The target is a U-box domain-containing protein from Emiliania huxleyi.

Target sequence: MPARSRAQLEVPRDERRAAEAQGPSSAAEAPAPREEEPPADFICPITTELMSDPVMAADGHSYERSAIERWLATKSTSPMTGEALVHSFLAPNHTLRRMIREWEEANAR

Starting nanobody binder, numbered sequentially along the chain: QVQLVESGGGLVQAEGSLRLSCLVSGDDFSNANVGWYRQAPGKQREFVARIFMDFLIKYADSVRGRFTISKDNSKKTLYLQMGSLQPEDTAVYYCRLFRYRFYWGQGTQVTVSS

This is the structural model for those sequences.
């Protein structure tokens, strides 16, 4: 549960709260980790969820196939920019799919 | 950097209503995917509602029909109108924005008494 701390909404530099006084450098003094989230590049901009079938649209961005297909059923614009797409073809992004699956396996709960 | 500040939480009786607000500073509010999450004590944070591009709206099943998400781009503010509140809606409610990365607010406490 975050609180609005002055100097430290997320902590780092001026540290808002931190005297930058250096504590012992070994592990126990590390800042509390942030809540773990998938890399943003693995997240569909439309659904904000991890992609399972990433496809690249004409705007160069990747989306969850089912989400961008629903988008394109009624729109011809980029979800990222609002500008017209030059085509509606969706290319499977096999490299991204593999990277996402590897990330999932490494971070399985 | 994007900052999000929630407000509007508080104590309310069951069947009551509250409206939460999330003021967003920074760029790209209009084009961002923005939403609400909540975390009850001892539970994982769960999705509540999101809105993308002013019209693509999704709700969690547990709140559909009782909560309404909306936004005002000119005020850079996201809203959650919560109606028919029940004790199980008690949680800290968080505003979240996604545009190239995730940003979270600090949360606002909602407590529903019976």
């Amino acid at each position: 549960m975050p609180a609005r701390s002055r100097a430290q909404l997320e902590v780092p530099r001026d540290e808002r709260r931190a005297a930058e006084a250096q504590g012992p450098s070994s592990a126990a003094e590390a800042p509390a980790p942030r809540e773990e989230e998938p890399p943003a590049d693995f997240i569909c901009p439309i659904t904000t969820e991890l992609m399972s079938d990433p496809v690249m649209a004409a705007d160069g961005h990747s989306y969850e196939r089912s989400a961008i297909e629903r988008w394109l059923a009624t729109k011809s614009t980029s979800p990222m920019t609002g500008e017209a797409l030059v085509h509606s073809f969706l290319a499977p992004n096999h490299t991204l799919r593999r990277m996402i699956r590897e990330w999932e396996e490494a971070n399985a709960r | 950097q994007v900052q999000l500040v929630e407000s509007g939480g508080g104590l309310v009786q069951a069947e009551g209503s509250l409206r939460l607000s999330c003021l967003v500073s920074g760029d790209d509010f209009s084009n961002a995917n923005v939403g609400w999450y909540r975390q009850a004590p001892g539970k994982q944070r769960e999705f509540v509602a999101r809105i993308f591009m002013d019209f693509l709206i999704k709700y969690a099943d547990s709140v559909r029909g009782r909560f309404t998400i909306s936004k005002d781009n000119s005020k850079k503010t996201l809203y959650l109108q919560m109606g028919s509140l029940q004790p199980e809606d008690t949680a800290v409610y968080y505003c979240r924005l996604f545009r190239y990365r995730f940003y979270w607010g600090q949360g606002t406490q909602v407590t529903v008494s019976s």

All complexes described here were modeled, and their binding outcomes are predictions rather than measurements.

The first round made R96Y/R101E in the binder's CDR3, and predicted affinity fell sharply. R96 had hydrogen-bonded to target T48, while R101 only grazed target A40. The variant could not be placed reliably on the target. Trading two positive charges for a ring and an acid may have been costly near target E37.

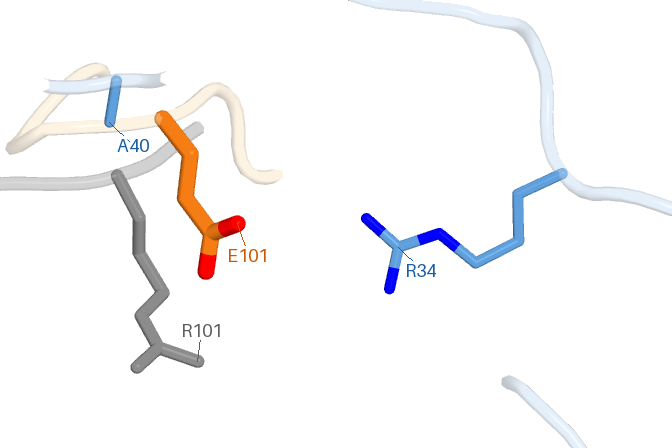
R101E overlaid on the parent pose near target R34 and A40, with the old side chain gray, the new one orange and target residues blue. Here and below, any dashes link polar atoms that lie close in one sampled model; some don't hold up in repeat predictions, and the text doesn't count them.

R96N/F102Y, also in CDR3, was computed to be unfavorable. The shorter N96 made no lasting contact. Y102 preserved the packing of F102 against target E37 and I43 and added a hydrogen bond to the T48 backbone. The pose shifted, however, and although binder R50 gained a bond to target T48, it lost its packing on T47, while framework W104 lost its bond to target E37.

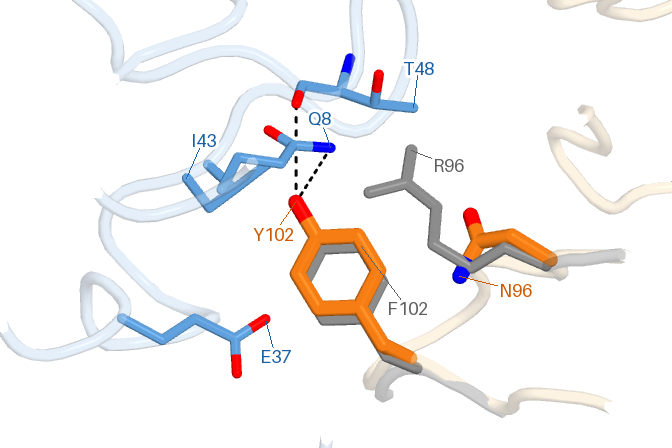
F102Y/R96N near target Q8, E37, I43 and T48, with the old binder overlaid on the new pose.

With R50I/F102M, predicted affinity dropped steeply, and no dependable pose emerged. In CDR2, R50 had hydrogen-bonded to the backbone of target I46 and T47, which an isoleucine side chain cannot do. The simultaneous loss of the ring at binder position 102 may have contributed.

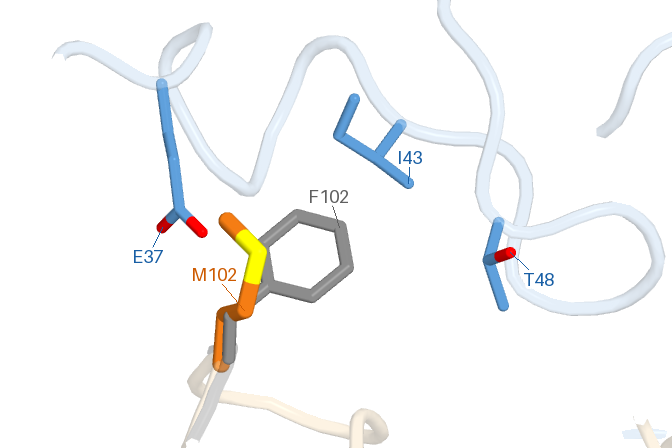
F102M on the parent pose, beside target E37, I43 and T48.

F52L/F98E/R101K was computed to be strongly unfavorable. F52 in CDR2 had rested against target I46, W71 and P79, and F98 in CDR3 against I43, P45 and T48. The new complex was too uncertain to interpret, but shrinking one side chain and charging the other plausibly disrupted both largely nonpolar patches.

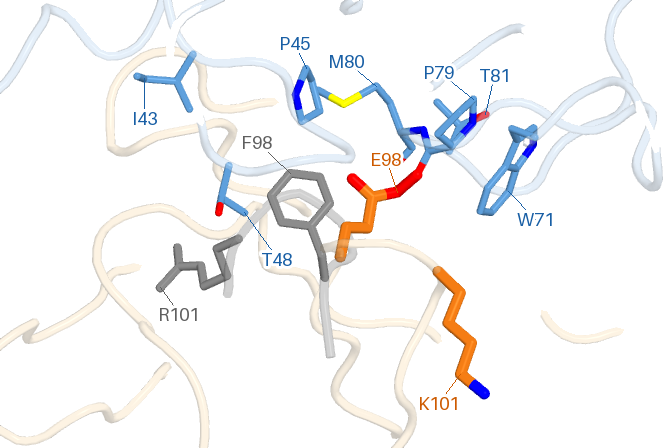
F98E/R101K with target I43, P45, T48, W71, P79, M80 and T81.

The next round, F52M/F102M, lowered predicted affinity greatly and left the pose unresolved. Methionine kept both binder positions hydrophobic, suggesting that at least one depended on the size or rigidity of a ring.

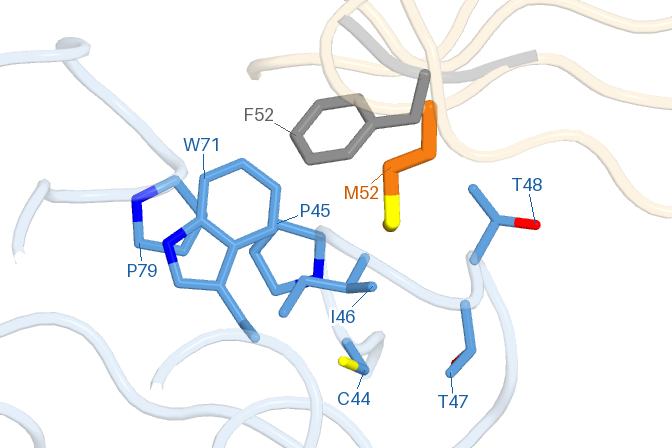
F52M on the parent pose, among target C44 to T48, W71 and P79.

L56W/Y100H/F102V also brought a large fall in predicted affinity. L56 in CDR2 had leaned on target W71, and Y100 in CDR3 on target M80. One side chain grew and two shrank, and without a credible pose their effects could not be separated.

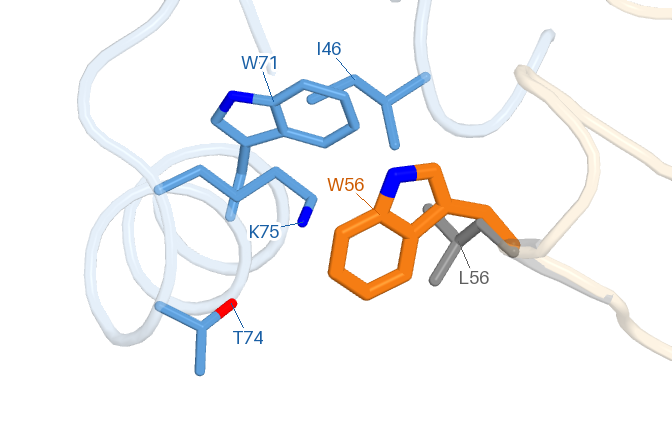
L56W on the parent pose, near target I46, W71, T74 and K75.

For Y100W/F102K, the computed result was highly unfavorable, again with no settled binding mode. Lysine might have complemented target E37, but it removed the ring lying on I43, while tryptophan required more room beside target M80.

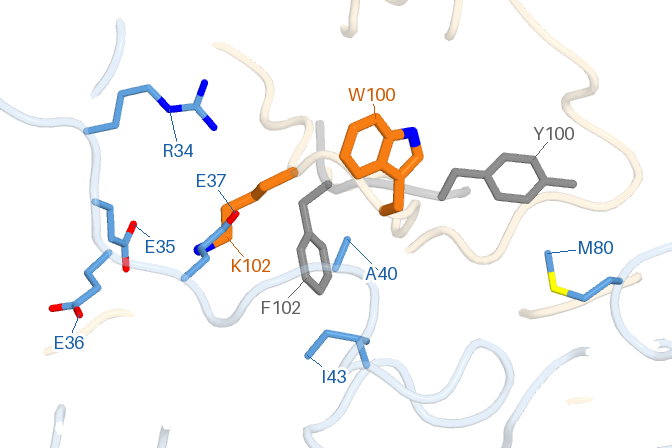
F102K/Y100W on the parent pose, with target R34 to E37, A40, I43 and M80.

Predicted affinity fell far below that of the parent sequence with F52Y/R99A/F102Y. R99 in CDR3 had packed against target M80 and hydrogen-bonded to its backbone, a reach that alanine lacks. Y52 also brought a hydroxyl to a nonpolar patch. No reliable complex showed which mattered.

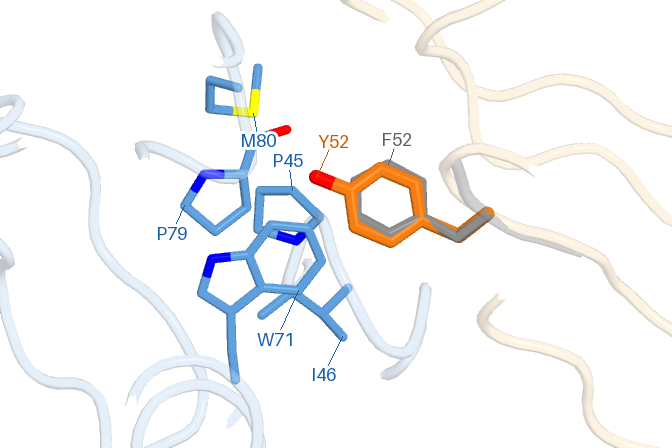
F52Y on the parent pose, near target P45, I46, W71, P79 and M80.

R96W/F102I was computed to be very unfavorable and gave no trustworthy pose. It removed both the arginine that bonded to target T48 and the ring against target E37 and I43. The starting design remained the parent sequence.

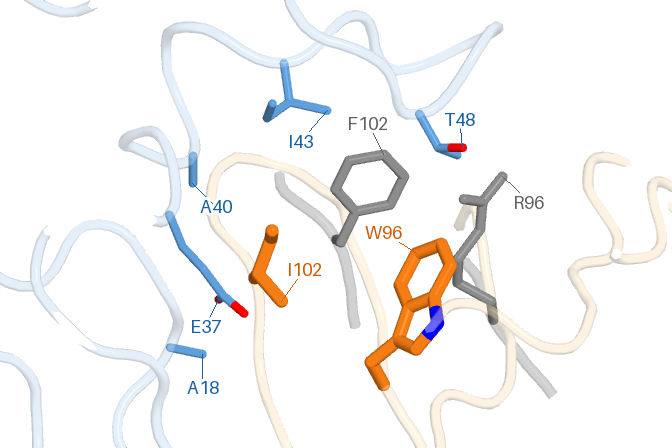
F102I/R96W with target A18, E37, A40, I43 and T48.

N31H/N33T, in CDR1, raised predicted affinity. N31 had made no persistent contact, whereas H31 packed against target M80 and T81 in a shifted pose. T33 retained the hydrogen bonding to the backbone of target P45 and I46 and the packing on T48, and it now packed on I46 too. Threonine's hydroxyl and methyl seem suited to exposed backbone flanked by nonpolar side chains, though neither edit was tested alone. Both entered the parent sequence.

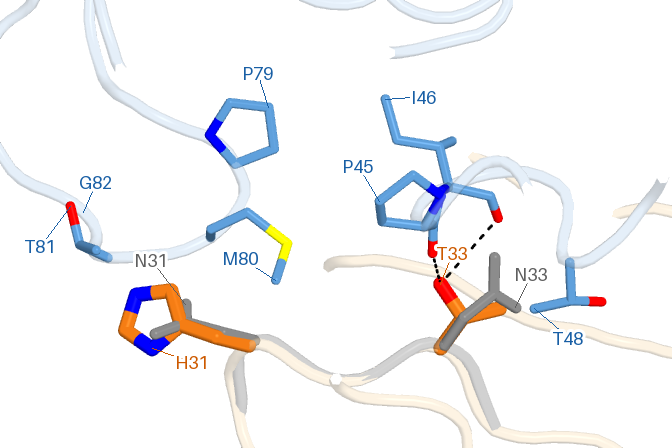
N33T/N31H near target P45, I46, T48 and P79 to G82, with the old binder overlaid on the new pose.

H31V/R99I sent predicted affinity sharply down, and the pose became uncertain. The edits removed the histidine lying on target M80 and T81 and the arginine bonded to the M80 backbone. Short, branched hydrocarbons probably supplied neither the reach nor the polar groups for this loop. The parent sequence was retained.

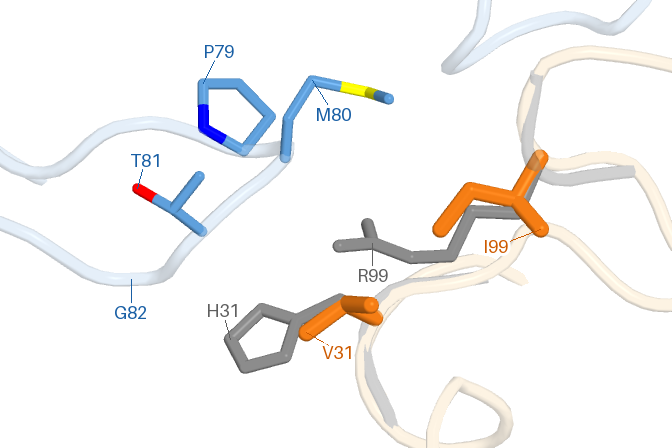
H31V/R99I on the parent pose, beside target P79 to G82.

R96K/R99Y was computed to be favorable, with the binder adopting a different pose. K96 formed a salt bridge with target E37 in place of the arginine's bond to T48. Y99 kept a hydrogen bond to the target M80 backbone and also packed against that residue. Unlike earlier replacements, these preserved the charge at 96 and a large, polar side chain at 99, which may explain the gain. Both were carried forward.

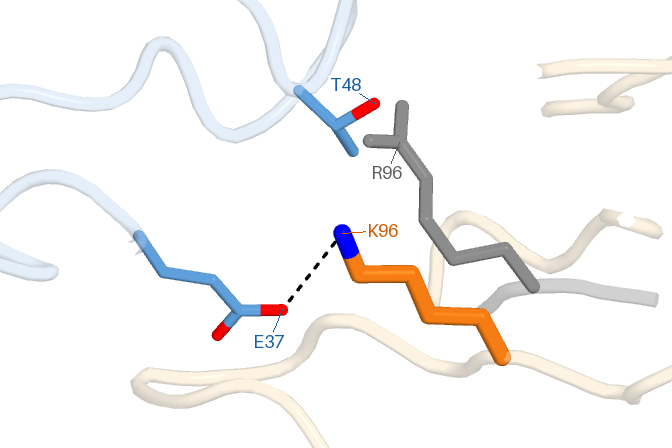
R96K with target E37 and T48.

Predicted affinity rose with D28T/M53G/L56F. Position 28 in CDR1 had no stable contact before or after, and G53 in CDR2 gave up the methionine's packing on target W71. Where L56 had by then only brushed target I46, T47 and R70, F56 packed against I46 and the helix residues A67, R70 and W71. The ring may have filled this surface better, possibly helped by the room that glycine left.

As the pose shifted, binder R50 gained packing on target T47 and E49, and the binder F55 backbone bonded to target R70. Binder H31 lost its contacts with target G82, and R50 its bond to target T48. All three edits joined the parent sequence.

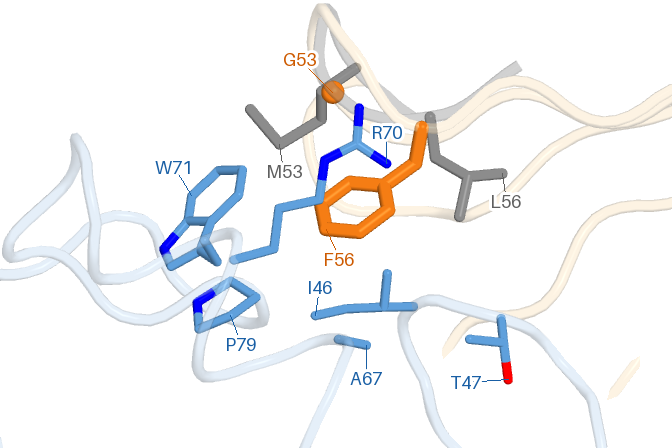
L56F/M53G with target I46, T47, A67, R70, W71 and P79.

F55K/K96T/F98N was computed to be markedly unfavorable, with no convincing pose. K96 no longer had a steady contact in the parent sequence, but F55 covered target R70 and W71, and F98 covered A40, I43, P45 and T48. Replacing those rings with polar groups was the likelier cause, especially with K55 near target R70 and K75.

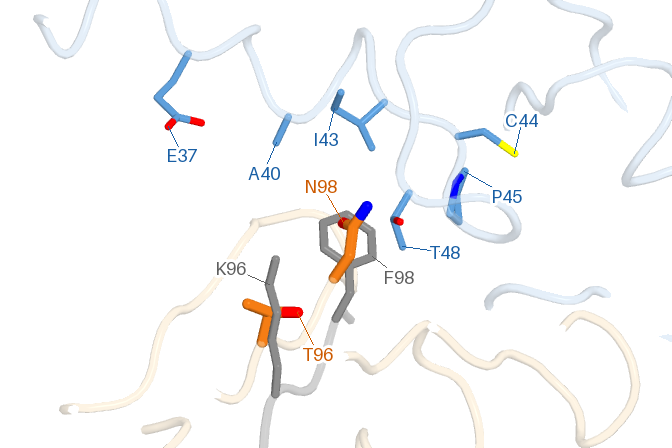
F98N/K96T with target E37, A40, I43, C44, P45 and T48.

F55L/F56L produced a large drop in predicted affinity. L55 lost the packing on target R70 and W71 and the backbone bond to R70, touching K75 instead. L56 still met target R70 and W71 but no longer I46 or A67. In the shifted pose, binder R50 lost its packing on target E49, and binder Y100 its bond to target H61. Leucines apparently covered this helix less well than the paired rings.

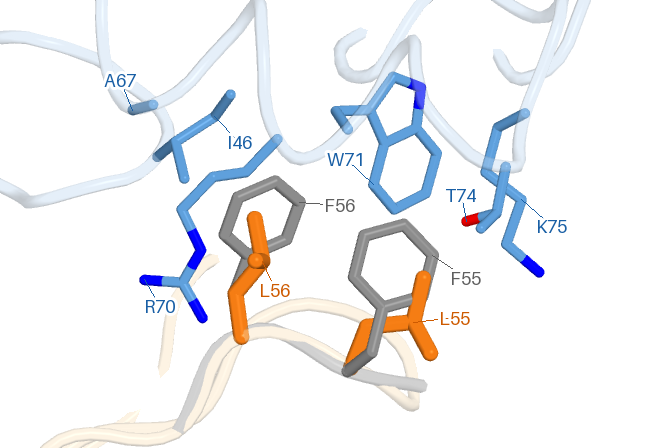
F56L/F55L near target I46, A67, R70, W71, T74 and K75, with the old binder overlaid on the new pose.

With R50Y/F55G/F98V, predicted affinity fell heavily and no pose could be assigned with confidence. R50 had bonded to the target T47 backbone and formed a salt bridge with E49, a charge pairing unavailable to tyrosine. The other edits removed rings from the target's W71 and I43 patches, so any of the three could have contributed.

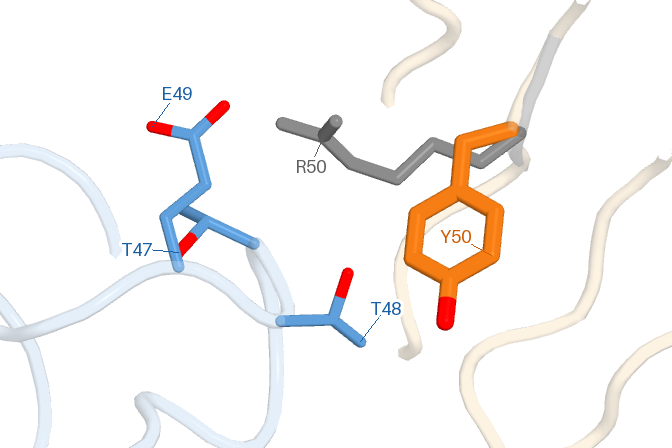
R50Y on the parent pose, beside target T47, T48 and E49.

The best design overall was the parent sequence carrying D28T/N31H/N33T/M53G/L56F/R96K/R99Y. It had a confidently modeled interface and far higher predicted affinity than the starting nanobody.

Final sequence: QVQLVESGGGLVQAEGSLRLSCLVSGDTFSHATVGWYRQAPGKQREFVARIFGDFFIKYADSVRGRFTISKDNSKKTLYLQMGSLQPEDTAVYYCKLFYYRFYWGQGTQVTVSS

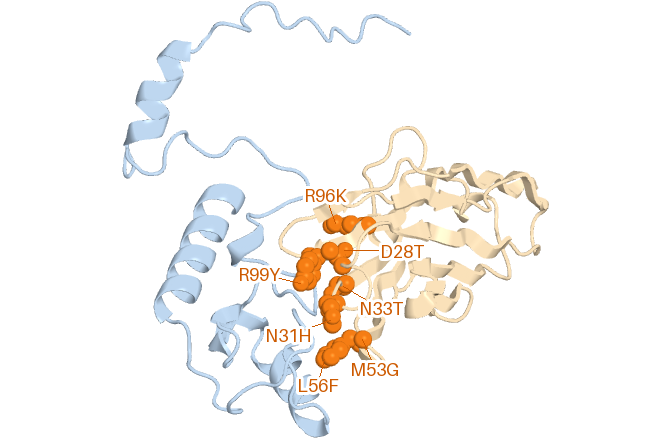
The whole final complex, with the target pale blue, the binder pale orange and side chains that differ from the start as orange spheres.

For this target, the predictions favored aromatic coverage of three surfaces. Binder F52, F55 and F56 gathered around target W71 and its neighbors I46, R70 and P79. Binder F98 and F102 covered target I43 and T48. Binder H31, Y99 and Y100 surrounded target M80, with the tyrosines also hydrogen-bonding to its backbone and to target H61.

Polar contacts completed the modeled interface: a small hydrogen-bonding residue at binder 33 for the target P45 and I46 backbone, binder R50 and K58 for target E49, and binder D54 for target K75. Every variant lacking a positive charge at binder 96 was computed to be unfavorable, although the final contacts did not explain this. Because edits always came in groups, individual preferences remained inferences. The predictions argued against exchanging the phenylalanines for aliphatic or polar residues, placing small nonpolar residues at 99, or removing the arginine at 50.